This document concerns a target named only as a sporulation protein, of which the sequence shown may be one domain, and a 77-residue minibinder made to bind it.

Target sequence: MFENILASIGINSVKVETLVKNKSIHSNDTLEGIVRIEGGSSAQTINKISLTLVERYENPDKNSQFPVLENELQTFTLHTNVELKEHQTITEEFKFNIYEYEFKSEPKHLILKTHAYVGYSVDAYDEDKIVFK

Starting binder sequence: DLVDMIVKEAQEYAKEKGSSFDEELFKKNAIFFVKLLLEKLPGMDKIIIKKLEEKLKNIKNKLVIKIIEIIIDALKQ

In silico complex, binder last:
């Protein structure tokens, strides 16, 4: 949300992009890939990166103002305490074991959510679709 | 218009997040957003607050209202 508003006044925030190697997974597989972090208009500290697997599904309660819900399945943490210079790019590799999950809906819509915690600016986010077989 | 953009982005964010909205995390990010905004546009806090309060009169979605109120509160600090 804030990234677009800040960019409109000439302030570039930190950007994160996750590249998943295996976009089709089963239970007990390994989820692996990289997180690419790109510095913005000022130097920052990246305190933490969280990768969260969620199920995204239609809300069965038609009276709710929230038509889509998320079910959090598993969270992975990359602890990085790294200084990120203006426009610097860094890469963090990840490899995590996938559990058996209890899904609330069919068809299964699995999302990998990436959240970079930034020390002195707005946080950075990315999403990737994952096919669960 | 900056205020129109804030309202538009708040509506899109509310639609995307829904029940997964994290208020405490959003408050933290809103504080940094406002600091960066006012560094670039010094003295614009009261004007932005007034315009945002006017926009709130026509918003019915409870999450969008909460998002904009958090931004207003951050501007008042």
């Amino acid at each position: 949300m804030f990234e677009n508003i800040l960019a409109s006044i000439g302030i570039n925030s930190v950007k994160v992009e996750t590249l998943v190697k295996n976009k089709s997974i089963h239970s007990n597989d390994t989820l692996e890939g990289i997180v690419r972090i790109e510095g913005g208009s000022s130097a920052q500290t990246i305190n933490k990166i969280s990768l969260t697997l969620v199920e995204r599904y239609e809300n069965p309660d038609k009276n709710s103002q929230f038509p889509v819900l998320e079910n959090e399945l598993q969270t992975f943490t990359l602890h990085t305490n790294v200084e990120l210079k203006e426009h610097q790019t860094i890469t963090e590799e990840f490899k995590f074991n996938i559990y058996e999950y209890e899904f609330k809906s069919e068809p299964k819509h699995l999302i990998l959510k990436t959240h970079a915690y930034v020390g002195y600016s707005v946080d950075a986010y990315d999403e990737d679709k994952i096919v669960f077989k | 218009d900056l205020v129109d953009m804030i309202v538009k982005e708040a509506q899109e964010y509310a639609k995307e997040k829904g029940s997964s909205f994290d208020e405490e995390l959003f408050k933290k990010n809103a504080i940094f957003f406002v600091k960066l905004l006012l560094e670039k546009l010094p003295g614009m806090d009261k004007i932005i607050i007034k315009k945002l309060e006017e926009k709130l009169k026509n918003i019915k979605n409870k999450l969008v209202i909460k998002i904009i109120e958090i931004i207003i509160d951050a501007l008042k600090q």

Every structure and every outcome below is computed, judged from modelled complexes and not measured at the bench.

The first trial makes two mutations in helix 1 of the binder, E9D and G18F. Together they are predicted to stabilize the complex, a plain gain over the starting design, so both carry forward. Binder E9 sits against target M1, N4 and I5 and hydrogen bonds to N4. D9, shorter by one carbon but with the same charge, stays against M1 and I5 and gives up N4. At position 18, glycine has almost nothing to offer target F66, whereas F18 lies against F66 and L69. A likely reason for the gain is this new hydrophobic contact, but the two mutations are not tested apart, so neither can be given the credit.

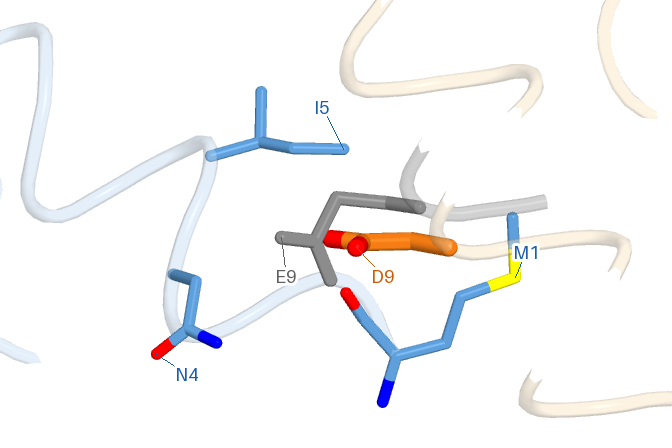
Close-up of E9D with target residues M1, N4 and I5; the old side chain is gray, the new one orange and the target blue. Throughout, dashed lines are the polar contacts of just the one model drawn; some don't hold up in repeat predictions, and the text doesn't count them.

The second trial places a proline in helix 2 of the binder: L25P. This mutation is computed to be favorable, again plainly so, and the result becomes the best design so far. L25 touches target H115 and Y117; the smaller P25 keeps H115 and loses Y117. Taken alone, that looks like a loss. Nearby, though, binder S20 gains a hydrogen bond to target E70, and binder N29 gains one to Y125 and a contact with V122, while giving up a hydrogen bond to D123. These new polar contacts may outweigh what the leucine provided, though the contacts do not settle the matter.

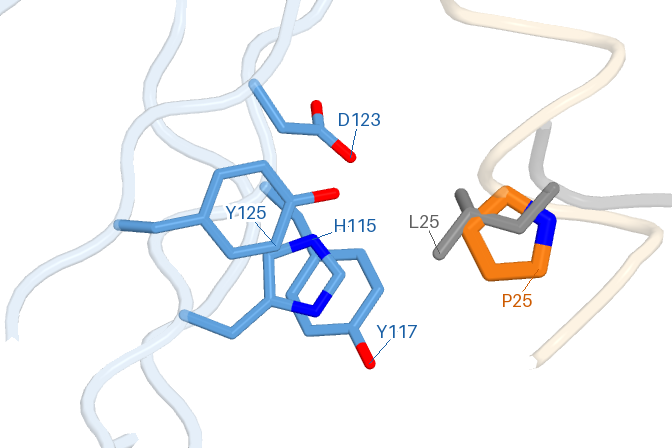
Close-up of L25P with target residues H115, Y117, D123 and Y125.

Next comes a proline in the loop after helix 1, S19P. It is predicted to destabilize the complex strongly, and the best design so far keeps its serine. S19 rests against target L69, and its side chain hydrogen bonds to the backbone of E70. P19 still reaches L69 but makes no such bond. Proline has no hydroxyl and a stiffer backbone than serine; either difference could contribute, and this trial cannot separate them.

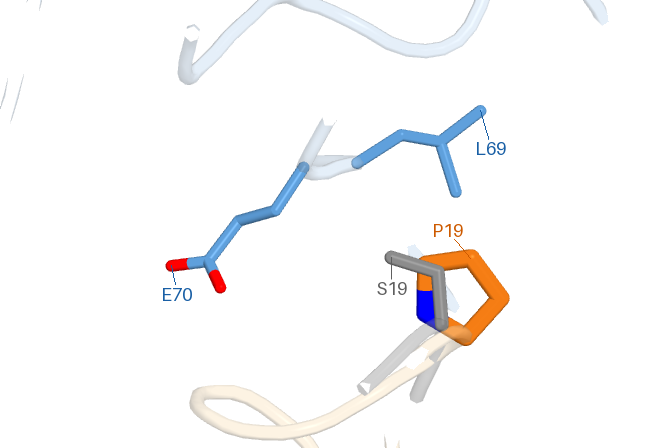
Close-up of S19P with target residues L69 and E70.

The following trial pairs two arginines, Y13R in helix 1 and K28R in helix 2. The pair is computed to be strongly unfavorable and is dropped. In the best design so far, Y13 lies against target M1, while K28 forms a salt bridge with D123 and hydrogen bonds to the backbone of V118 and S121. With both arginines in place, the model no longer settles on a trustworthy arrangement, so there are no new contacts to read. Y13R trades an aromatic ring for a charge beside a hydrophobic residue, while K28R keeps the positive charge. That makes Y13R the easier suspect, but the trial does not isolate it.

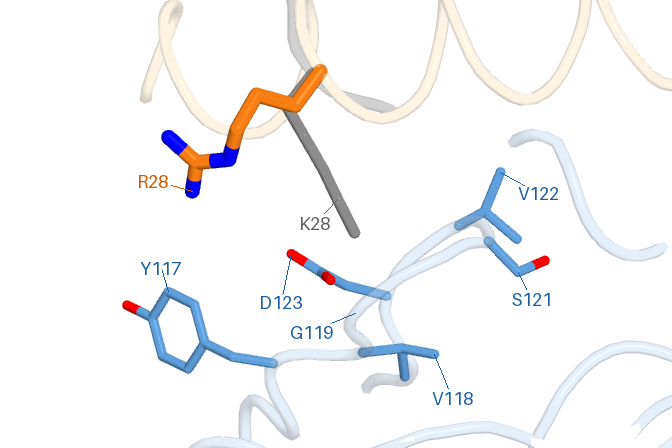
Close-up of K28R, with the variant laid onto the earlier design's pose, and target residues Y117, V118, G119, S121, V122 and D123.

In helix 4, the mutation I71M swaps one hydrophobic side chain for another. The outcome is computed to be unfavorable, a plain loss, and I71 stays. Both side chains touch target F2, so the direct contact survives. What disappears lies elsewhere: binder I6 leaves I5, D9 leaves M1 and A30 leaves F2. Perhaps the longer, more flexible methionine fills the space less neatly and unsettles its neighbors.

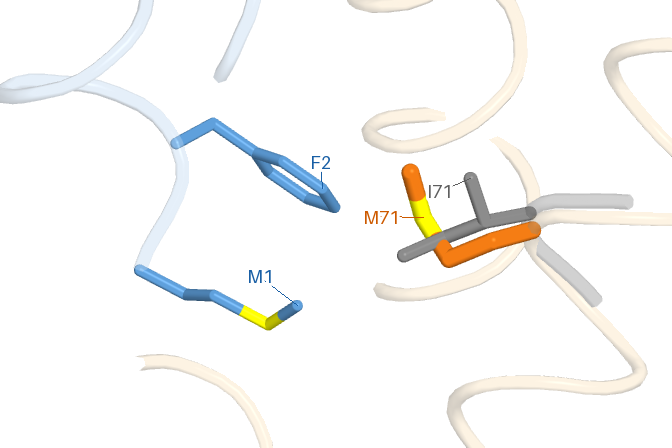
Close-up of I71M with target residues M1 and F2.

Now K28 is tested alone, as K28M. This mutation is predicted to destabilize the complex, plainly but not drastically, and the lysine stays. K28 has its salt bridge with target D123 and its hydrogen bonds to the backbone of V118 and S121; M28 holds no lasting contact with the target. A few hydrophobic contacts appear elsewhere, such as binder L36 with S121, and others vanish, including N29 with V122. The likely reason for the loss is charge: methionine is roughly as long as lysine but cannot answer the negative D123.

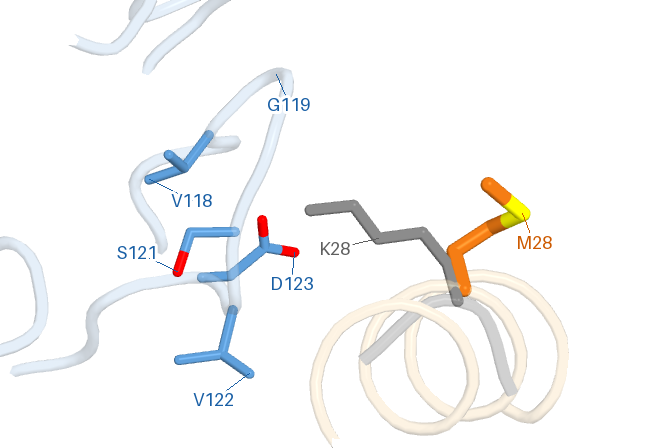
Close-up of K28M with target residues V118, G119, S121, V122 and D123.

Another pair follows, Y13W in helix 1 and F33N in helix 2. Together they are computed to be strongly unfavorable, and neither carries forward. Y13 sits by target M1, and F33 lies among F2, I5 and L6, a thoroughly hydrophobic group. The modelled complex becomes too uncertain to say where W13 or N33 would go. Asparagine is smaller and polar, a poor match for such surroundings, which may explain much of the loss. Still, the tryptophan arrives at the same time, and its share is unknown.

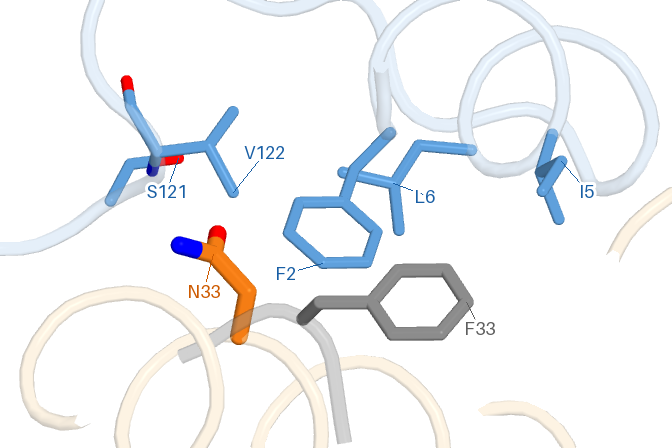
Close-up of F33N, with the variant laid onto the earlier design's pose, and target residues F2, I5, L6, S121 and V122.

Position 18 returns with F18N, at the end of helix 1. The mutation is computed to be neutral, and the best design so far keeps F18. The phenylalanine touches target F66 and L69; N18 keeps only F66. Binder D9 regains its contact with I5, while S19 loses its hydrogen bond to the backbone of E70. The aromatic ring therefore seems less essential here than its contacts suggest. This trial also tempers the lesson of S19P: the same S19 bond is lost here without a predicted penalty, so its loss alone probably does not account for that failure.

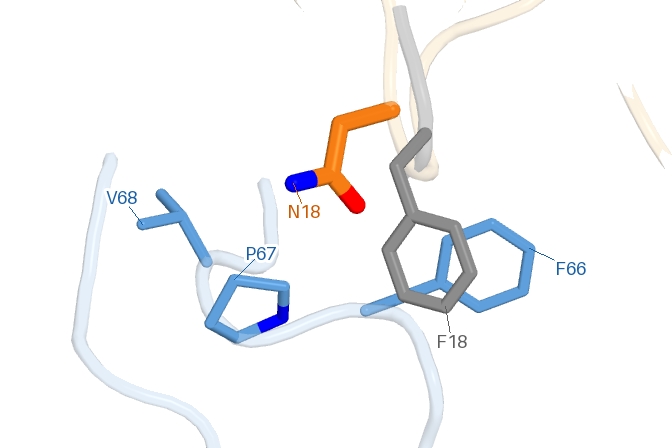
Close-up of F18N, with the old binder laid onto the new pose, and target residues F66, P67 and V68.

M5I, near the start of helix 1, is also computed to make almost no difference, and M5 remains. Both the old and the new side chain rest against target I5. Binder I6 loses its contact with I5, and F18 its contact with L69, with no clear cost. Methionine and isoleucine are both hydrophobic and of similar bulk, which probably explains why the exchange is tolerated.

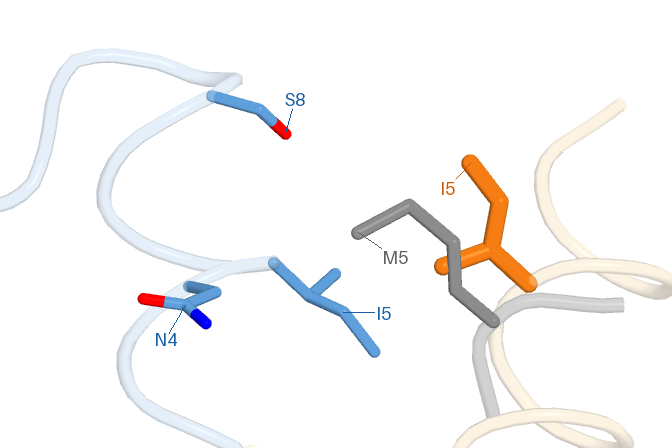
Close-up of M5I with target residues N4, I5 and S8.

The next trial combines I6Q in helix 1 with F32W in helix 2. The pair is predicted to destabilize the complex strongly, so I6 and F32 both stay. I6 sits against target I5, and F32 against Y120 and S121. Once both are changed, the prediction gives no dependable view of either new side chain. Glutamine puts a polar group where a hydrophobic one met I5, and tryptophan is larger than phenylalanine; either could do harm, and nothing here tells them apart.

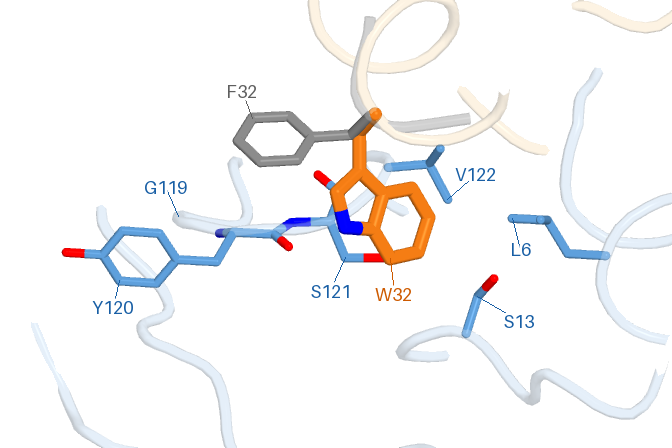
Close-up of F32W, with the variant laid onto the earlier design's pose, and target residues L6, S13, G119, Y120, S121 and V122.

F26H changes a single aromatic residue in helix 2. It is computed to be strongly unfavorable, and F26 is kept. F26 lies against target M1 and F2; H26 loses F2 and grazes M1 at most. Binder F18 also lets go of both F66 and L69. The likely reason is polarity: histidine keeps a ring, but a smaller and more polar one, less at home between two hydrophobic residues.

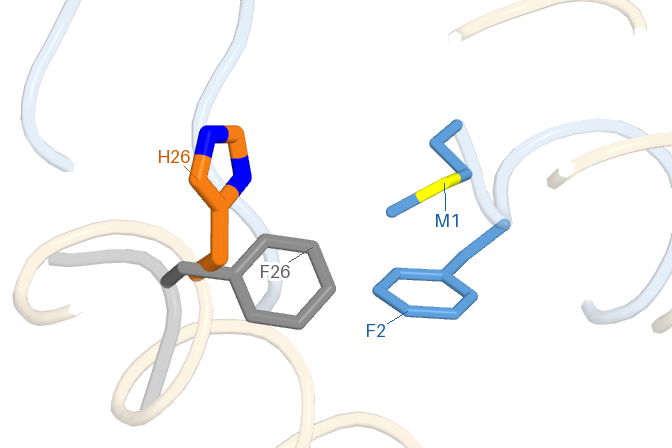
Close-up of F26H with target residues M1 and F2.

Helix 2 is changed again, with N29F. This mutation is predicted to destabilize the complex strongly, and N29 stays in the best design so far. N29 touches target F2, V122 and D123, and its side chain hydrogen bonds to Y125 and to the backbone of D123. No reliable placement emerges for F29. Phenylalanine is bulkier, and its side chain cannot form those hydrogen bonds, which is probably why the position rejects it.

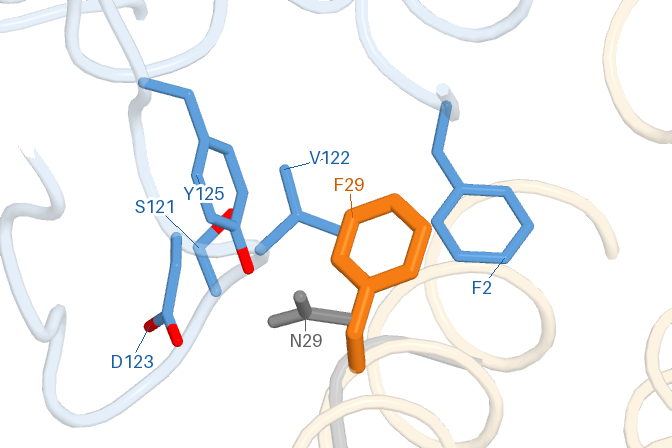
Close-up of N29F, with the variant laid onto the earlier design's pose, and target residues F2, S121, V122, D123 and Y125.

Two small residues change together next: A10R in helix 1 and S20G in the loop that follows it. The pair is computed to be strongly unfavorable and goes no further. A10 lies at the edge of contact with target M1, while S20 hydrogen bonds to E70. The model offers no firm pose for the double variant. A long, charged arginine near M1 is one plausible problem, and a glycine with no side chain to bond with E70 is another; the trial leaves their shares open.

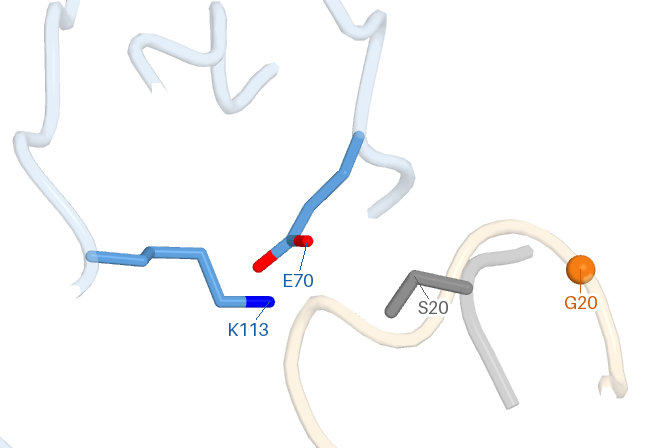
Close-up of S20G, with the variant laid onto the earlier design's pose, and target residues E70 and K113.

A14L in helix 1 and L37Y in helix 2 form another pair. Together they are predicted to destabilize the complex strongly, so A14 and L37 remain. Neither has much to lose at the interface: A14 only just reaches target F66, and L37 only just reaches I9. Those faint contacts do not explain so large a drop. Both new side chains are bulkier than the old, so crowding is possible, but with the pose uncertain this stays a guess.

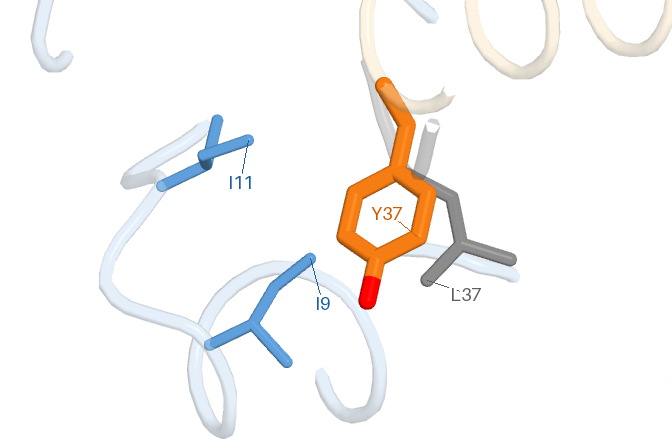
Close-up of L37Y, with the variant laid onto the earlier design's pose, and target residues I9 and I11.

F33Y tests position 33 by itself. The mutation is computed to be strongly unfavorable, and F33 stays. The old side chain rests among target F2, I5 and L6; for Y33 the model reaches no convincing pose. Tyrosine is phenylalanine plus one hydroxyl, so the likely reason is that this hydrophobic spot has no good place for an added polar group. This fits the earlier failure of F33N, although that mutation came with Y13W.

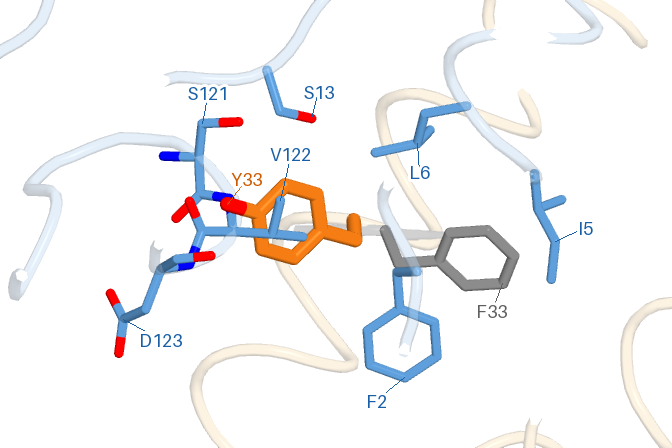
Close-up of F33Y, with the variant laid onto the earlier design's pose, and target residues F2, I5, L6, S13, S121, V122 and D123.

The next trial joins N29D in helix 2 with E69N in helix 4. The pair is predicted to stabilize the complex, a plain improvement, and both mutations enter the best design so far. D29 keeps the contacts with target F2 and V122 and the hydrogen bonds to Y125 and the backbone of D123, though it now brings a negative charge close to that of D123. Position 69 has no lasting target contact before or after. Elsewhere, binder M5 gains S8, D9 gains I5 and S19 gains F66, while F18 leaves F66 and L69. Aspartate is close to asparagine in size and can still accept hydrogen bonds, which may be why position 29 tolerates it. The source of the gain itself remains unclear, since the two mutations are not separated.

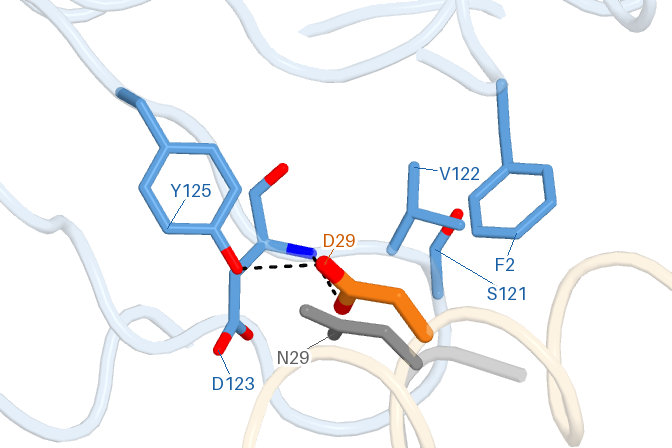
Close-up of N29D with target residues F2, S121, V122, D123 and Y125.

That variant is the best overall. It carries E9D, G18F, L25P, N29D and E69N, and is predicted to be far better than the starting design, with a confidently modelled interface.

Final binder sequence: DLVDMIVKDAQEYAKEKFSSFDEEPFKKDAIFFVKLLLEKLPGMDKIIIKKLEEKLKNIKNKLVIKIINIIIDALKQ

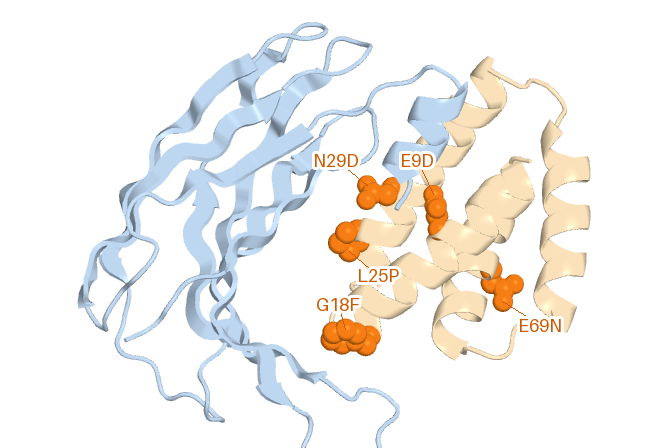
The whole final complex, with the target pale blue, the binder pale orange and the side chains that differ from the start shown as orange spheres.

What, then, does this target want from a binder? The predictions favor a hydrophobic face set against target M1, F2, I5 and L6. Phenylalanine at binder positions 26 and 33 carries much of it: histidine at 26 and even tyrosine at 33 are costly. Isoleucine suits position 71 better than methionine, while position 5 accepts either.

Beside that face lies a polar patch around target D123 and Y125. Position 28 needs a positive charge, and lysine is the safe choice, since arginine was tried only alongside Y13R. Position 29 needs a compact side chain that can hydrogen bond, asparagine or aspartate, and not a bulky aromatic one.

Near target F66 to E70, serine is favored over proline at position 19, yet proline is favored over leucine at 25, so proline must be judged site by site. Position 18 is forgiving, with phenylalanine and asparagine computed as about equal. At positions 6, 10, 13, 14, 20, 32 and 37, changes failed only in pairs; keeping the original residues is the cautious course, not a proven need. Above all, the predictions advise against putting polar groups into the hydrophobic face or removing the charge that meets D123.